Reading a designed binder against a carrier domain, one edit at a time

The target was a carrier domain-containing protein from Oceanospirillales, and the binder was a 90-residue minibinder.

Target sequence: MSTQMKVLNTLILLLEQKAVLGTDRTRADIIGNPCFMLSDILDSVDKVEFFLLLENAFNINVPDQDQDLLETFAQVVEYVDKVLCP

Starting binder sequence: SLAELKGKIKSMKVDSKGLEVEFEDGKIKTLFRLATPEVNGVPVKLSKKKMKKLLKKREEFIDKNADRIPKKYRRMAKQLIKDVLKRVQQ

This is the structural model for those sequences.
Amino acid sequence: MSTQMKVLNTLILLLEQKAVLGTDRTRADIIGNPCFMLSDILDSVDKVEFFLLLENAFNINVPDQDQDLLETFAQVVEYVDKVLCP
Amino acid sequence: SLAELKGKIKSMKVDSKGLEVEFEDGKIKTLFRLATPEVNGVPVKLSKKKMKKLLKKREEFIDKNADRIPKKYRRMAKQLIKDVLKRVQQ
């Protein structure tokens, strides 16, 4: 499974736990526009929870300062790719 | 939109599961849970450090949105956070 798809699955998992709207449409929207701002769909608690799930899914650590710089879905995918394959 | 506590709030509920908000359009948002995020119904294992970070951020969210969350529910939610933190430290 690609990094992008694992990151997307992690994001969708979080949204489903948060009493979410049509996640199939959300998945398609993200695939069509991977540069969207995470803040468009995640509040500040959601973003912390997203990174916790992400760290678990990839077995990595994402320092707080890096989390603050990761604003878009695409940036997260690039970051994880770099961490996994430096 | 799930970014911050936006929209007209119809009702709130605080119980052992956490703080839940129902909006006027019928959407429901869980603002926090007592347990960590789950994968297939199983809570993700977190270090004490990461759990404290999560709980601190949840408390900050309550404070940041205090004008929209009645004092009764803010107090109840913070007490739940304290109870979880106490159990984690044991």
């Amino acid at each position: 499974m690609s990094t992008q798809m694992k990151v997307l699955n992690t994001l969708i998992l979080l949204l489903e736990q948060k009493a979410v709207l049509g996640t199939d449409r959300t998945r398609a929207d993200i695939i069509g526009n991977p540069c969207f701002m995470l803040s468009d769909i995640l509040d500040s608690v959601d973003k912390v929870e997203f990174f916790l799930l992400l760290e678990n899914a990839f077995n990595i650590n994402v320092p707080d300062q890096d989390q603050d710089l990761l604003e878009t879905f695409a940036q997260v995918v690039e970051y994880v790719d770099k961490v996994l394959c430096p | 939109s799930l970014a911050e506590l936006k929209g007209k709030i119809k009702s709130m509920k605080v119980d052992s599961k956490g703080l839940e908000v129902e909006f006027e359009d019928g959407k429901i948002k869980t603002l926090f849970r007592l347990a960590t995020p789950e994968v297939n119904g199983v809570p993700v294992k977190l270090s004490k450090k990461k759990m404290k970070k999560l709980l601190k951020k949840r408390e900050e969210f309550i404070d940041k949105n205090a004008d929209r969350i009645p004092k009764k529910y803010r107090r109840m939610a913070k007490q739940l956070i304290k109870d979880v933190l106490k159990r984690v430290q044991q």

Every structure and every binding effect described here was computed, not measured in a laboratory.

The first design carried one edit, Thr30 to Val, in the binder's third strand. It came out behind in the prediction. Thr30 had made a backbone hydrogen bond to the target's Lys18. With Val30 the model found no reliable placement for the binder, so there were no new contacts to read. Valine still has a backbone, so the old contact alone doesn't explain the loss. The parent sequence kept Thr30.

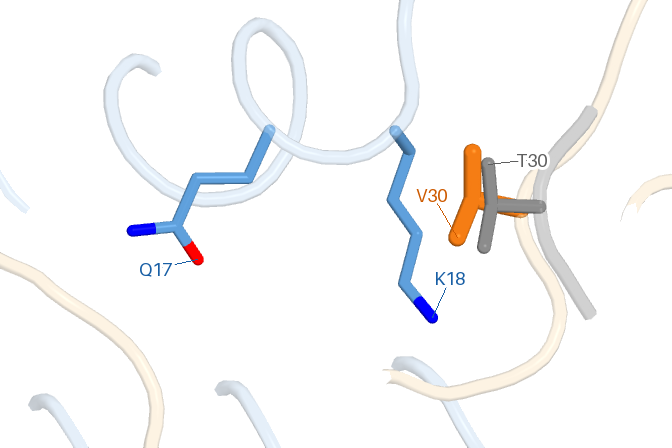
Close-up of Thr30 to Val, with the old side chain in gray, the new one in orange, and target residues Gln17 and Lys18 in blue. The close-ups each come from a single predicted structure, whose polar contacts are dashed; the text goes by what most predictions agree on, which may be fewer bonds.

The next design paired two edits, Ser1 to Lys at the start of the chain and Lys57 to Ala in the first helix. Together they were predicted to improve binding. Ser1 had only grazed the target's Asp40, whereas Lys1 lay against Asp68 and formed a salt bridge with it, a sensible match of opposite charges. Ala57 still touched the target's Val48, as Lys57 had. The edits weren't tested apart, so neither gets the credit. Both entered the parent sequence.

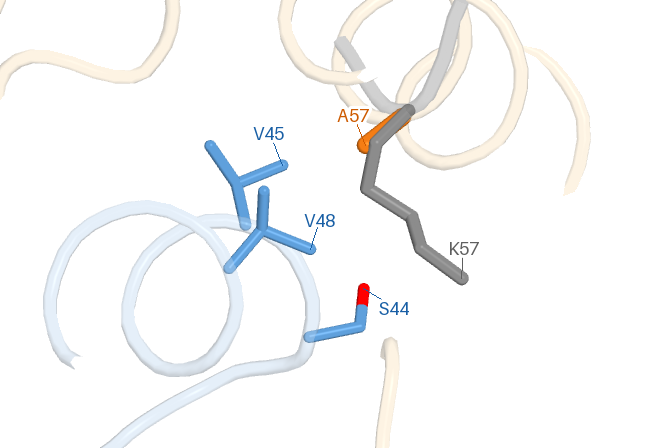
Close-up of Lys57 to Ala, with target residues Ser44, Val45 and Val48.

Then came Phe61 to Gln, near the end of the first helix. This edit was disfavored by the calculation. Phe61 had packed against the target's Asp43 and Val45; Gln61 kept only Val45, and the binder's Arg58 lost its own contact with Val45. A likely reason is that a polar side chain suits the greasy Val45 less well than an aromatic ring. Phe61 stayed.

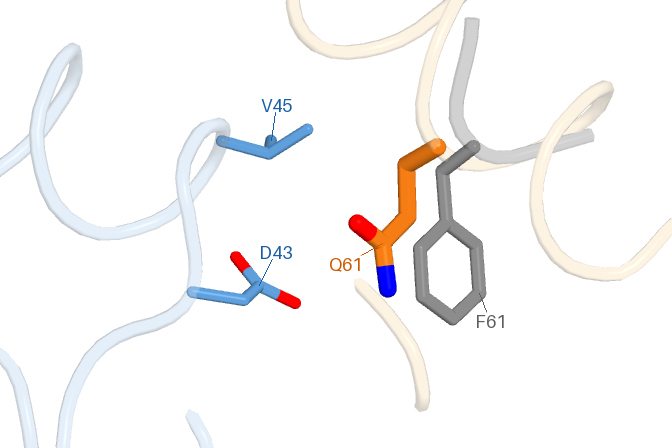
Close-up of Phe61 to Gln, the old binder laid onto the new pose, with target residues Asp43 and Val45.

Thr30 to Val came up again, now in a parent sequence carrying Lys1 and Ala57. This time the edit was favored by the calculation. The backbone hydrogen bond to the target's Lys18 was still there, and Val30 also packed against that lysine. Perhaps the nonpolar side chain rests well on the lysine's carbon chain. Why the same edit fared differently in the two parents, the contacts don't say. Val30 was carried forward.

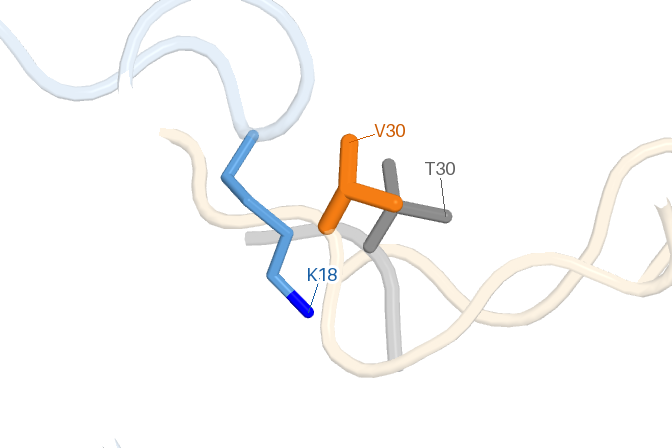
Close-up of Thr30 to Val in the later parent, with target residue Lys18.

Pro37 to Tyr followed, in the loop after the third strand. It was predicted to be strongly damaging. Pro37 had nestled against the target's Glu49 and Leu53. With Tyr37, no dependable pose emerged. Tyrosine is much larger than proline, and may simply have been too big for that spot. The parent sequence kept Pro37.

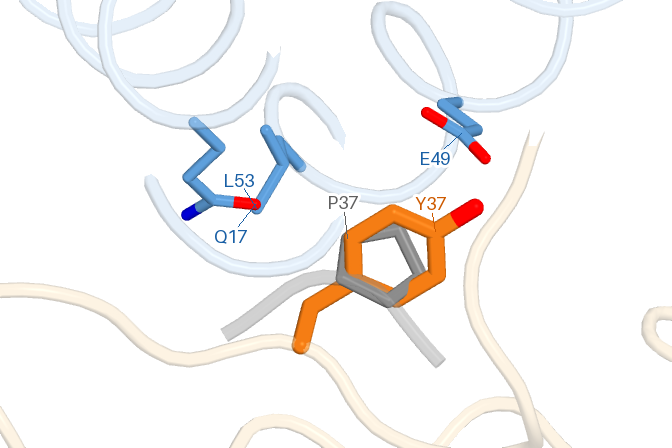
Close-up of Pro37 to Tyr, the variant laid onto the earlier design's pose, with target residues Gln17, Glu49 and Leu53.

The following design held three edits: Leu2 to Phe, Lys50 to Arg and Phe61 to Val. The set was predicted to impair binding severely. In the parent, Leu2 touched the target's Asp43 and Ser44, and Phe61 packed on Asp43 and Val45. Lys50, in the first helix, packed on Leu52, paired with Glu55 and hydrogen-bonded to Asn61. The model could not settle the new complex. Arginine keeps lysine's positive charge, so lost charge is no explanation, and the blame can't be divided among the three. None was kept.

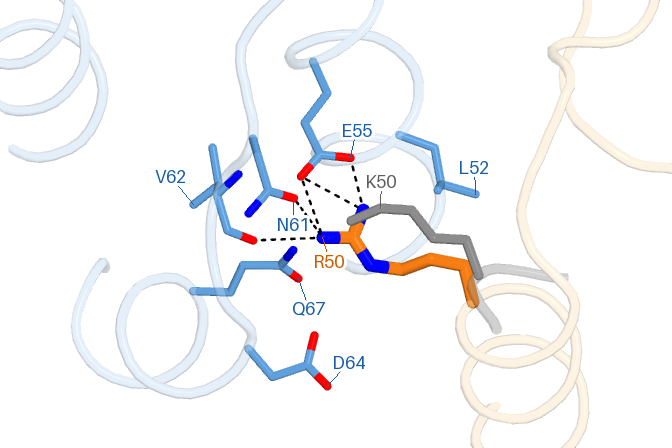
Close-up of Lys50 to Arg, with target residues including Leu52, Glu55, Asn61 and Val62.

Two strand edits came next, Ile28 to Leu and Leu31 to Asn. The pair fell far behind in the prediction. Ile28 had only brushed the target's Ala19, while Leu31 had given a backbone hydrogen bond to Lys18. No trustworthy pose came back. Since Leu31's listed contact came from its backbone, the contacts don't explain why these side chains mattered, or which one did. Both edits were dropped.

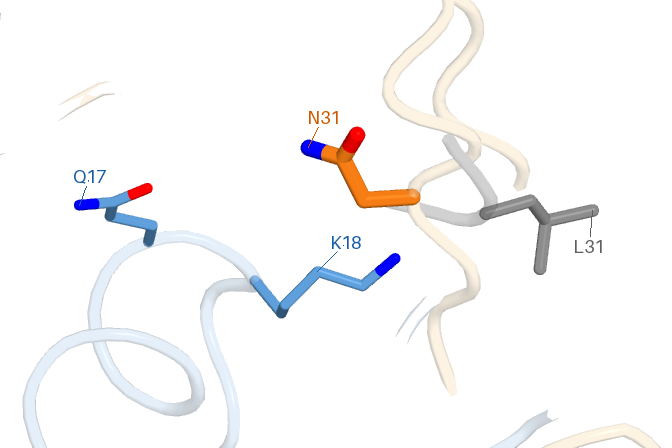
Close-up of Leu31 to Asn, the variant laid onto the earlier design's pose, with target residues Gln17 and Lys18.

Lys53 to Thr was next, in the first helix. It was predicted to destabilize the complex by a wide margin. Lys53 had packed on the target's Val48 and Asp64, formed a salt bridge with Asp64 and hydrogen-bonded to Gln67. Thr53 was left with a faint touch on Asp64. The probable reason is charge: threonine has none to offer an aspartate. Lys53 stayed.

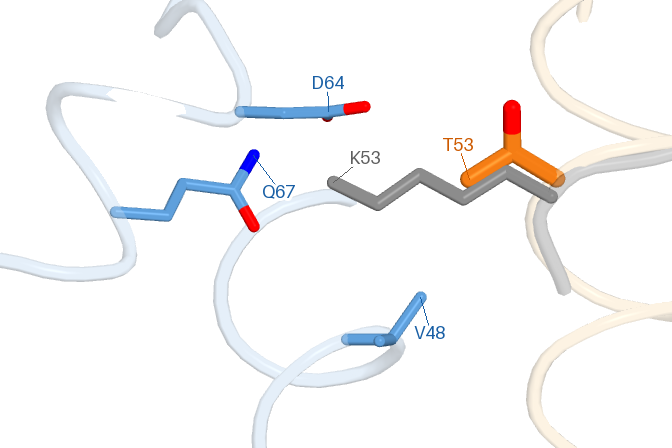
Close-up of Lys53 to Thr, with target residues Val48, Asp64 and Gln67.

One helical turn earlier, Lys50 to Glu was the next edit. The calculation disfavored it heavily. Lys50 had reached the target's Leu52, Glu55 and Asn61, with a salt bridge to Glu55. Glu50 would set a negative charge near that same glutamate, and repulsion is the likely trouble, though no reliable pose was there to show it. The parent sequence kept Lys50.

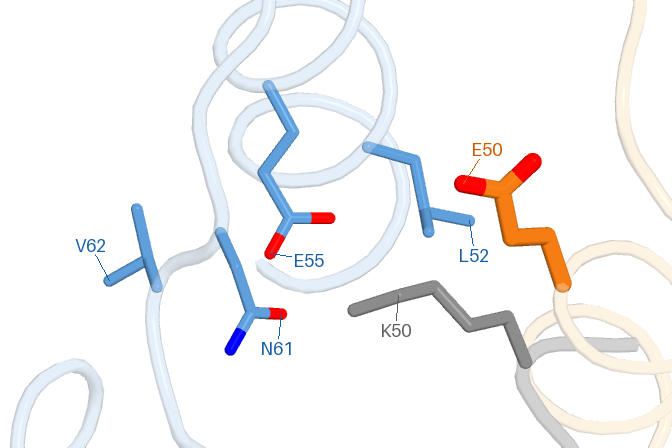
Close-up of Lys50 to Glu, with target residues Leu52, Glu55, Asn61 and Val62.

Leu54 to Val took away very little, yet this design was predicted to be highly damaging. Leu54 sat in the first helix against the target's Val48, Glu49 and Leu52. Valine is also nonpolar but smaller, and may have filled that surface poorly. The model gave no firm placement to check that against. Leu54 remained.

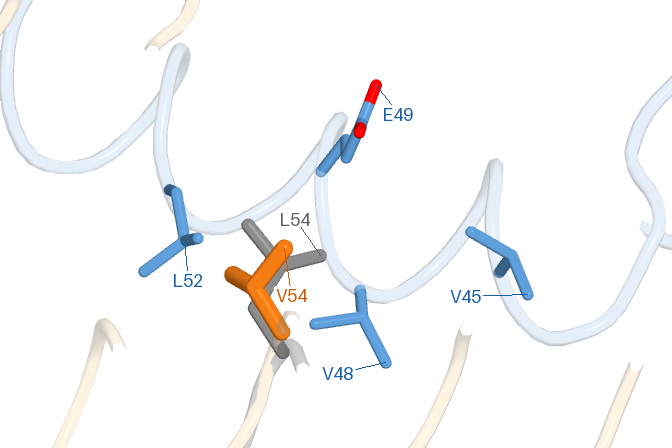
Close-up of Leu54 to Val, with target residues Val45, Val48, Glu49 and Leu52.

Another triple design had Leu2 to Ile, Ala3 to Ile and Lys53 to Ile. It came out far behind in the prediction. Leu2 had touched the target's Asp43 and Ser44; Ala3 had shared backbone hydrogen bonds with Ser39 and Leu42 and packed on Leu42 and Asp43. Lys53 held its place by Asp64. No usable pose resulted. Isoleucine at 53 can't supply the positive charge, which may have contributed, but the three effects can't be separated. All were discarded.

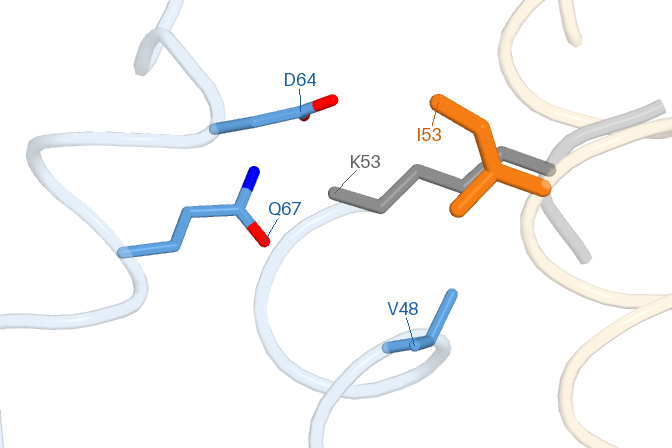
Close-up of Lys53 to Ile, the variant laid onto the earlier design's pose, with target residues Val48, Asp64 and Gln67.

Phenylalanine then went in at three places: Ala3 to Phe, Leu46 to Phe and Leu54 to Phe. This design was strongly disfavored by the calculation. Ala3 and Leu54 had the contacts already described, and Leu46, in the loop before the first helix, packed on the target's Leu52. The new complex had no reliable pose. Phenylalanine is bulkier than either original residue, so crowding is possible, but no single edit can be singled out. The parent sequence was unchanged.

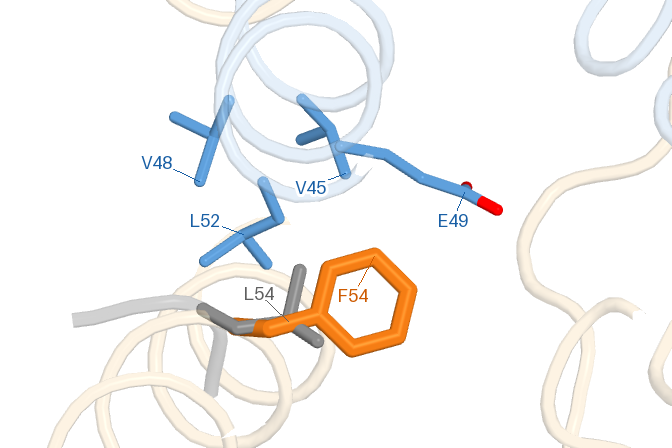
Close-up of Leu54 to Phe, with target residues Val45, Val48, Glu49 and Leu52.

Leu46 to Trp was then tested alone. It was predicted to impair binding. Trp46 touched both Leu52 and Leu53 of the target, where Leu46 had touched only Leu52, and the binder's Ile28 gained a contact with Leu21. Elsewhere, Lys50 lost its hydrogen bond to Asn61 and Arg58 its salt bridge with Glu49. Perhaps the larger side chain's extra contact didn't repay those polar losses. Leu46 stayed.

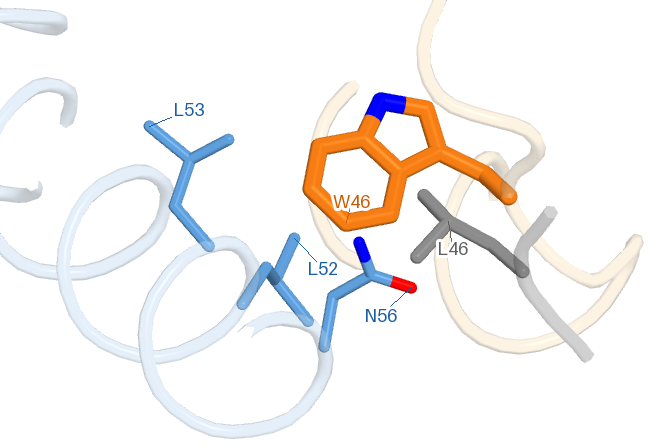
Close-up of Leu46 to Trp, with target residues Leu52, Leu53 and Asn56.

Phe32 to Leu came next, in the third strand. It was predicted to stabilize the complex by a large margin. Phe32 had barely met the target's Lys18 and Val45, while Leu32 packed on Val45. The binder's Arg33 gained contacts with Gln17, Lys18 and Glu49. There were costs: Lys29 lost its salt bridge with Asp43, and Pro37 its contact with Leu53. The smaller leucine may simply fit this place better. Leu32 joined the parent sequence.

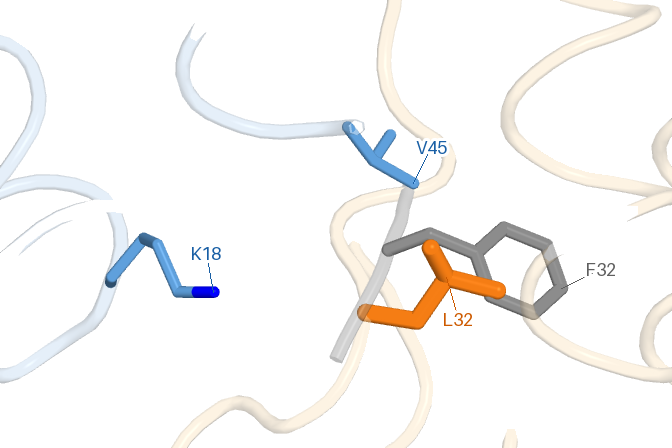
Close-up of Phe32 to Leu, with target residues Lys18 and Val45.

Next door, Leu31 to Trp was predicted to be tolerated, with binding about level with the parent's. Leu31 now only skimmed the target's Lys18 and Asp43; Trp31 showed a backbone hydrogen bond to Lys18. That bond doesn't come from the tryptophan side chain, and the contacts reveal no clear benefit from its size. The parent sequence kept Leu31.

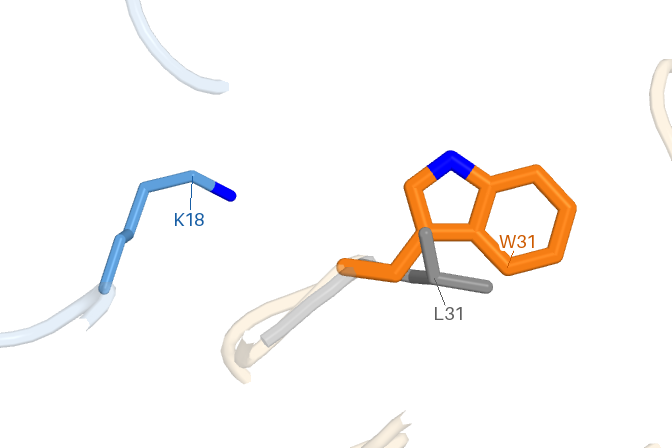
Close-up of Leu31 to Trp, with target residue Lys18.

The next design changed two neighbors in the first helix, Lys53 to Tyr and Leu54 to Thr. Together they were predicted to be severely damaging. Lys53 had its salt bridge with Asp64, and Leu54 its packing on Val48, Glu49 and Leu52. Once more no dependable pose appeared. The swaps removed a positive charge and a greasy side chain, either of which could have hurt. Neither edit was kept.

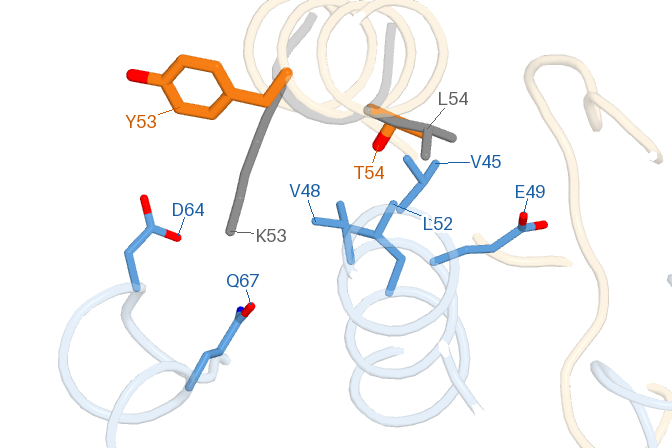
Close-up of Leu54 to Thr and Lys53 to Tyr, the variant laid onto the earlier design's pose, with target residues including Val48, Glu49, Leu52 and Asp64.

Glu38 to Phe followed, in the loop after the third strand. The calculation disfavored it by a wide margin. Glu38 had made a backbone hydrogen bond to the target's Gln17, and with Phe38 the model lost any steady placement. Phenylalanine has a backbone too, so the contacts don't explain the fall. Glu38 remained.

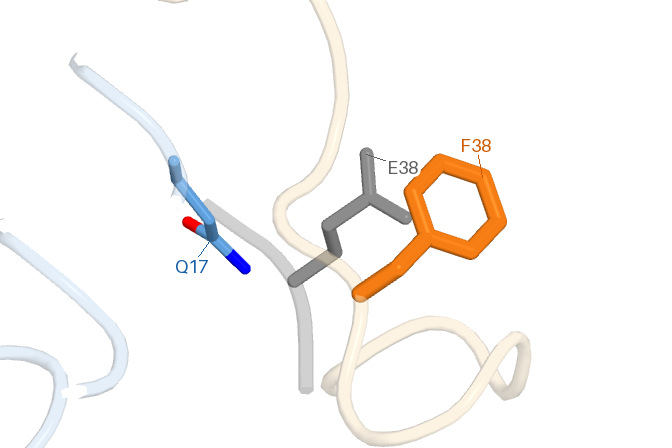
Close-up of Glu38 to Phe, with target residue Gln17.

Then came a design with Lys1 to Ser, Leu46 to Ala and Ile81 to Leu. The trio was predicted to be advantageous. Lys1 was by now only grazing the target's Asp43, and Ser1 made no steady contact. Ala46 barely met Leu52, and residue 81, in the second helix, touched nothing on the target before or after. Meanwhile Lys45 gained a backbone hydrogen bond to Asn56, and Lys50 gained packing on Glu55 and a hydrogen bond to the backbone of Val62; Lys53 lost its hydrogen bond to Gln67. The smaller alanine may have eased these shifts, but nothing isolates it. All three edits were carried forward.

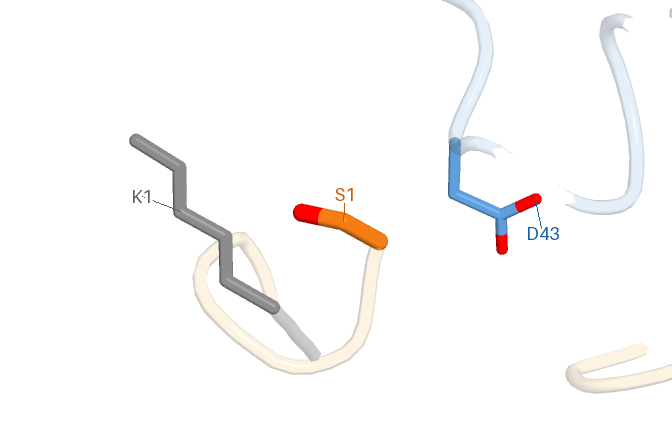
Close-up of Lys1 to Ser, the old binder laid onto the new pose, with target residue Asp43.

That design was the best overall, predicted to bind far better than the start. It differed from the start by Val30, Leu32, Ala46, Ala57 and Leu81, with position 1 back to serine.

Final binder sequence: SLAELKGKIKSMKVDSKGLEVEFEDGKIKVLLRLATPEVNGVPVKASKKKMKKLLKAREEFIDKNADRIPKKYRRMAKQLLKDVLKRVQQ

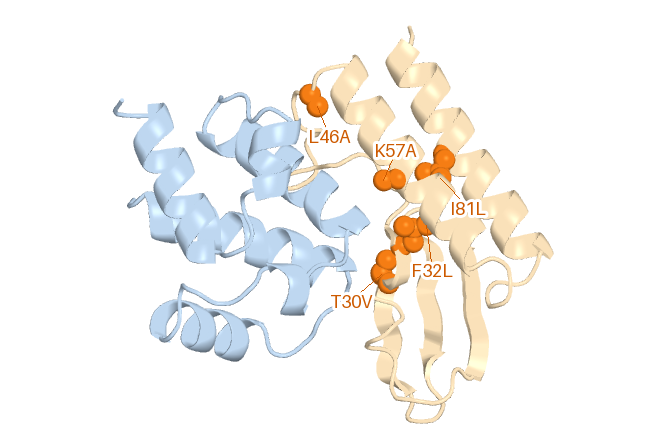
The whole final complex, target in pale blue and binder in pale orange, with the side chains that differ from the start as orange spheres.

So what does this target want from a binder? The predictions favor a first helix with positive charges facing the target's acids: Lys50 toward Glu55, Lys53 toward Asp64 and Arg58 toward Glu49. Glutamate at 50 and threonine at 53 were each heavily disfavored alone. Arginine at 50 failed only in company, so it remains open. Between those charges, the predictions favor leucine at 54, against Val48, Glu49 and Leu52; even valine was costly.

Around the target's Val45, they favor nonpolar side chains, with leucine at 32 well ahead of phenylalanine, and phenylalanine at 61 ahead of glutamine. Along Gln17 and Lys18, they favor a strand and loop that keep their backbone hydrogen bonds, with valine at 30, though that edit depended on its parent. Position 31 tolerated tryptophan. The loop is best left with Pro37 and Glu38, as a large aromatic at either was strongly disfavored. At 46, tryptophan alone was disfavored, while alanine appeared only within a favored trio, so its own worth is unsettled, as is that of alanine at 57.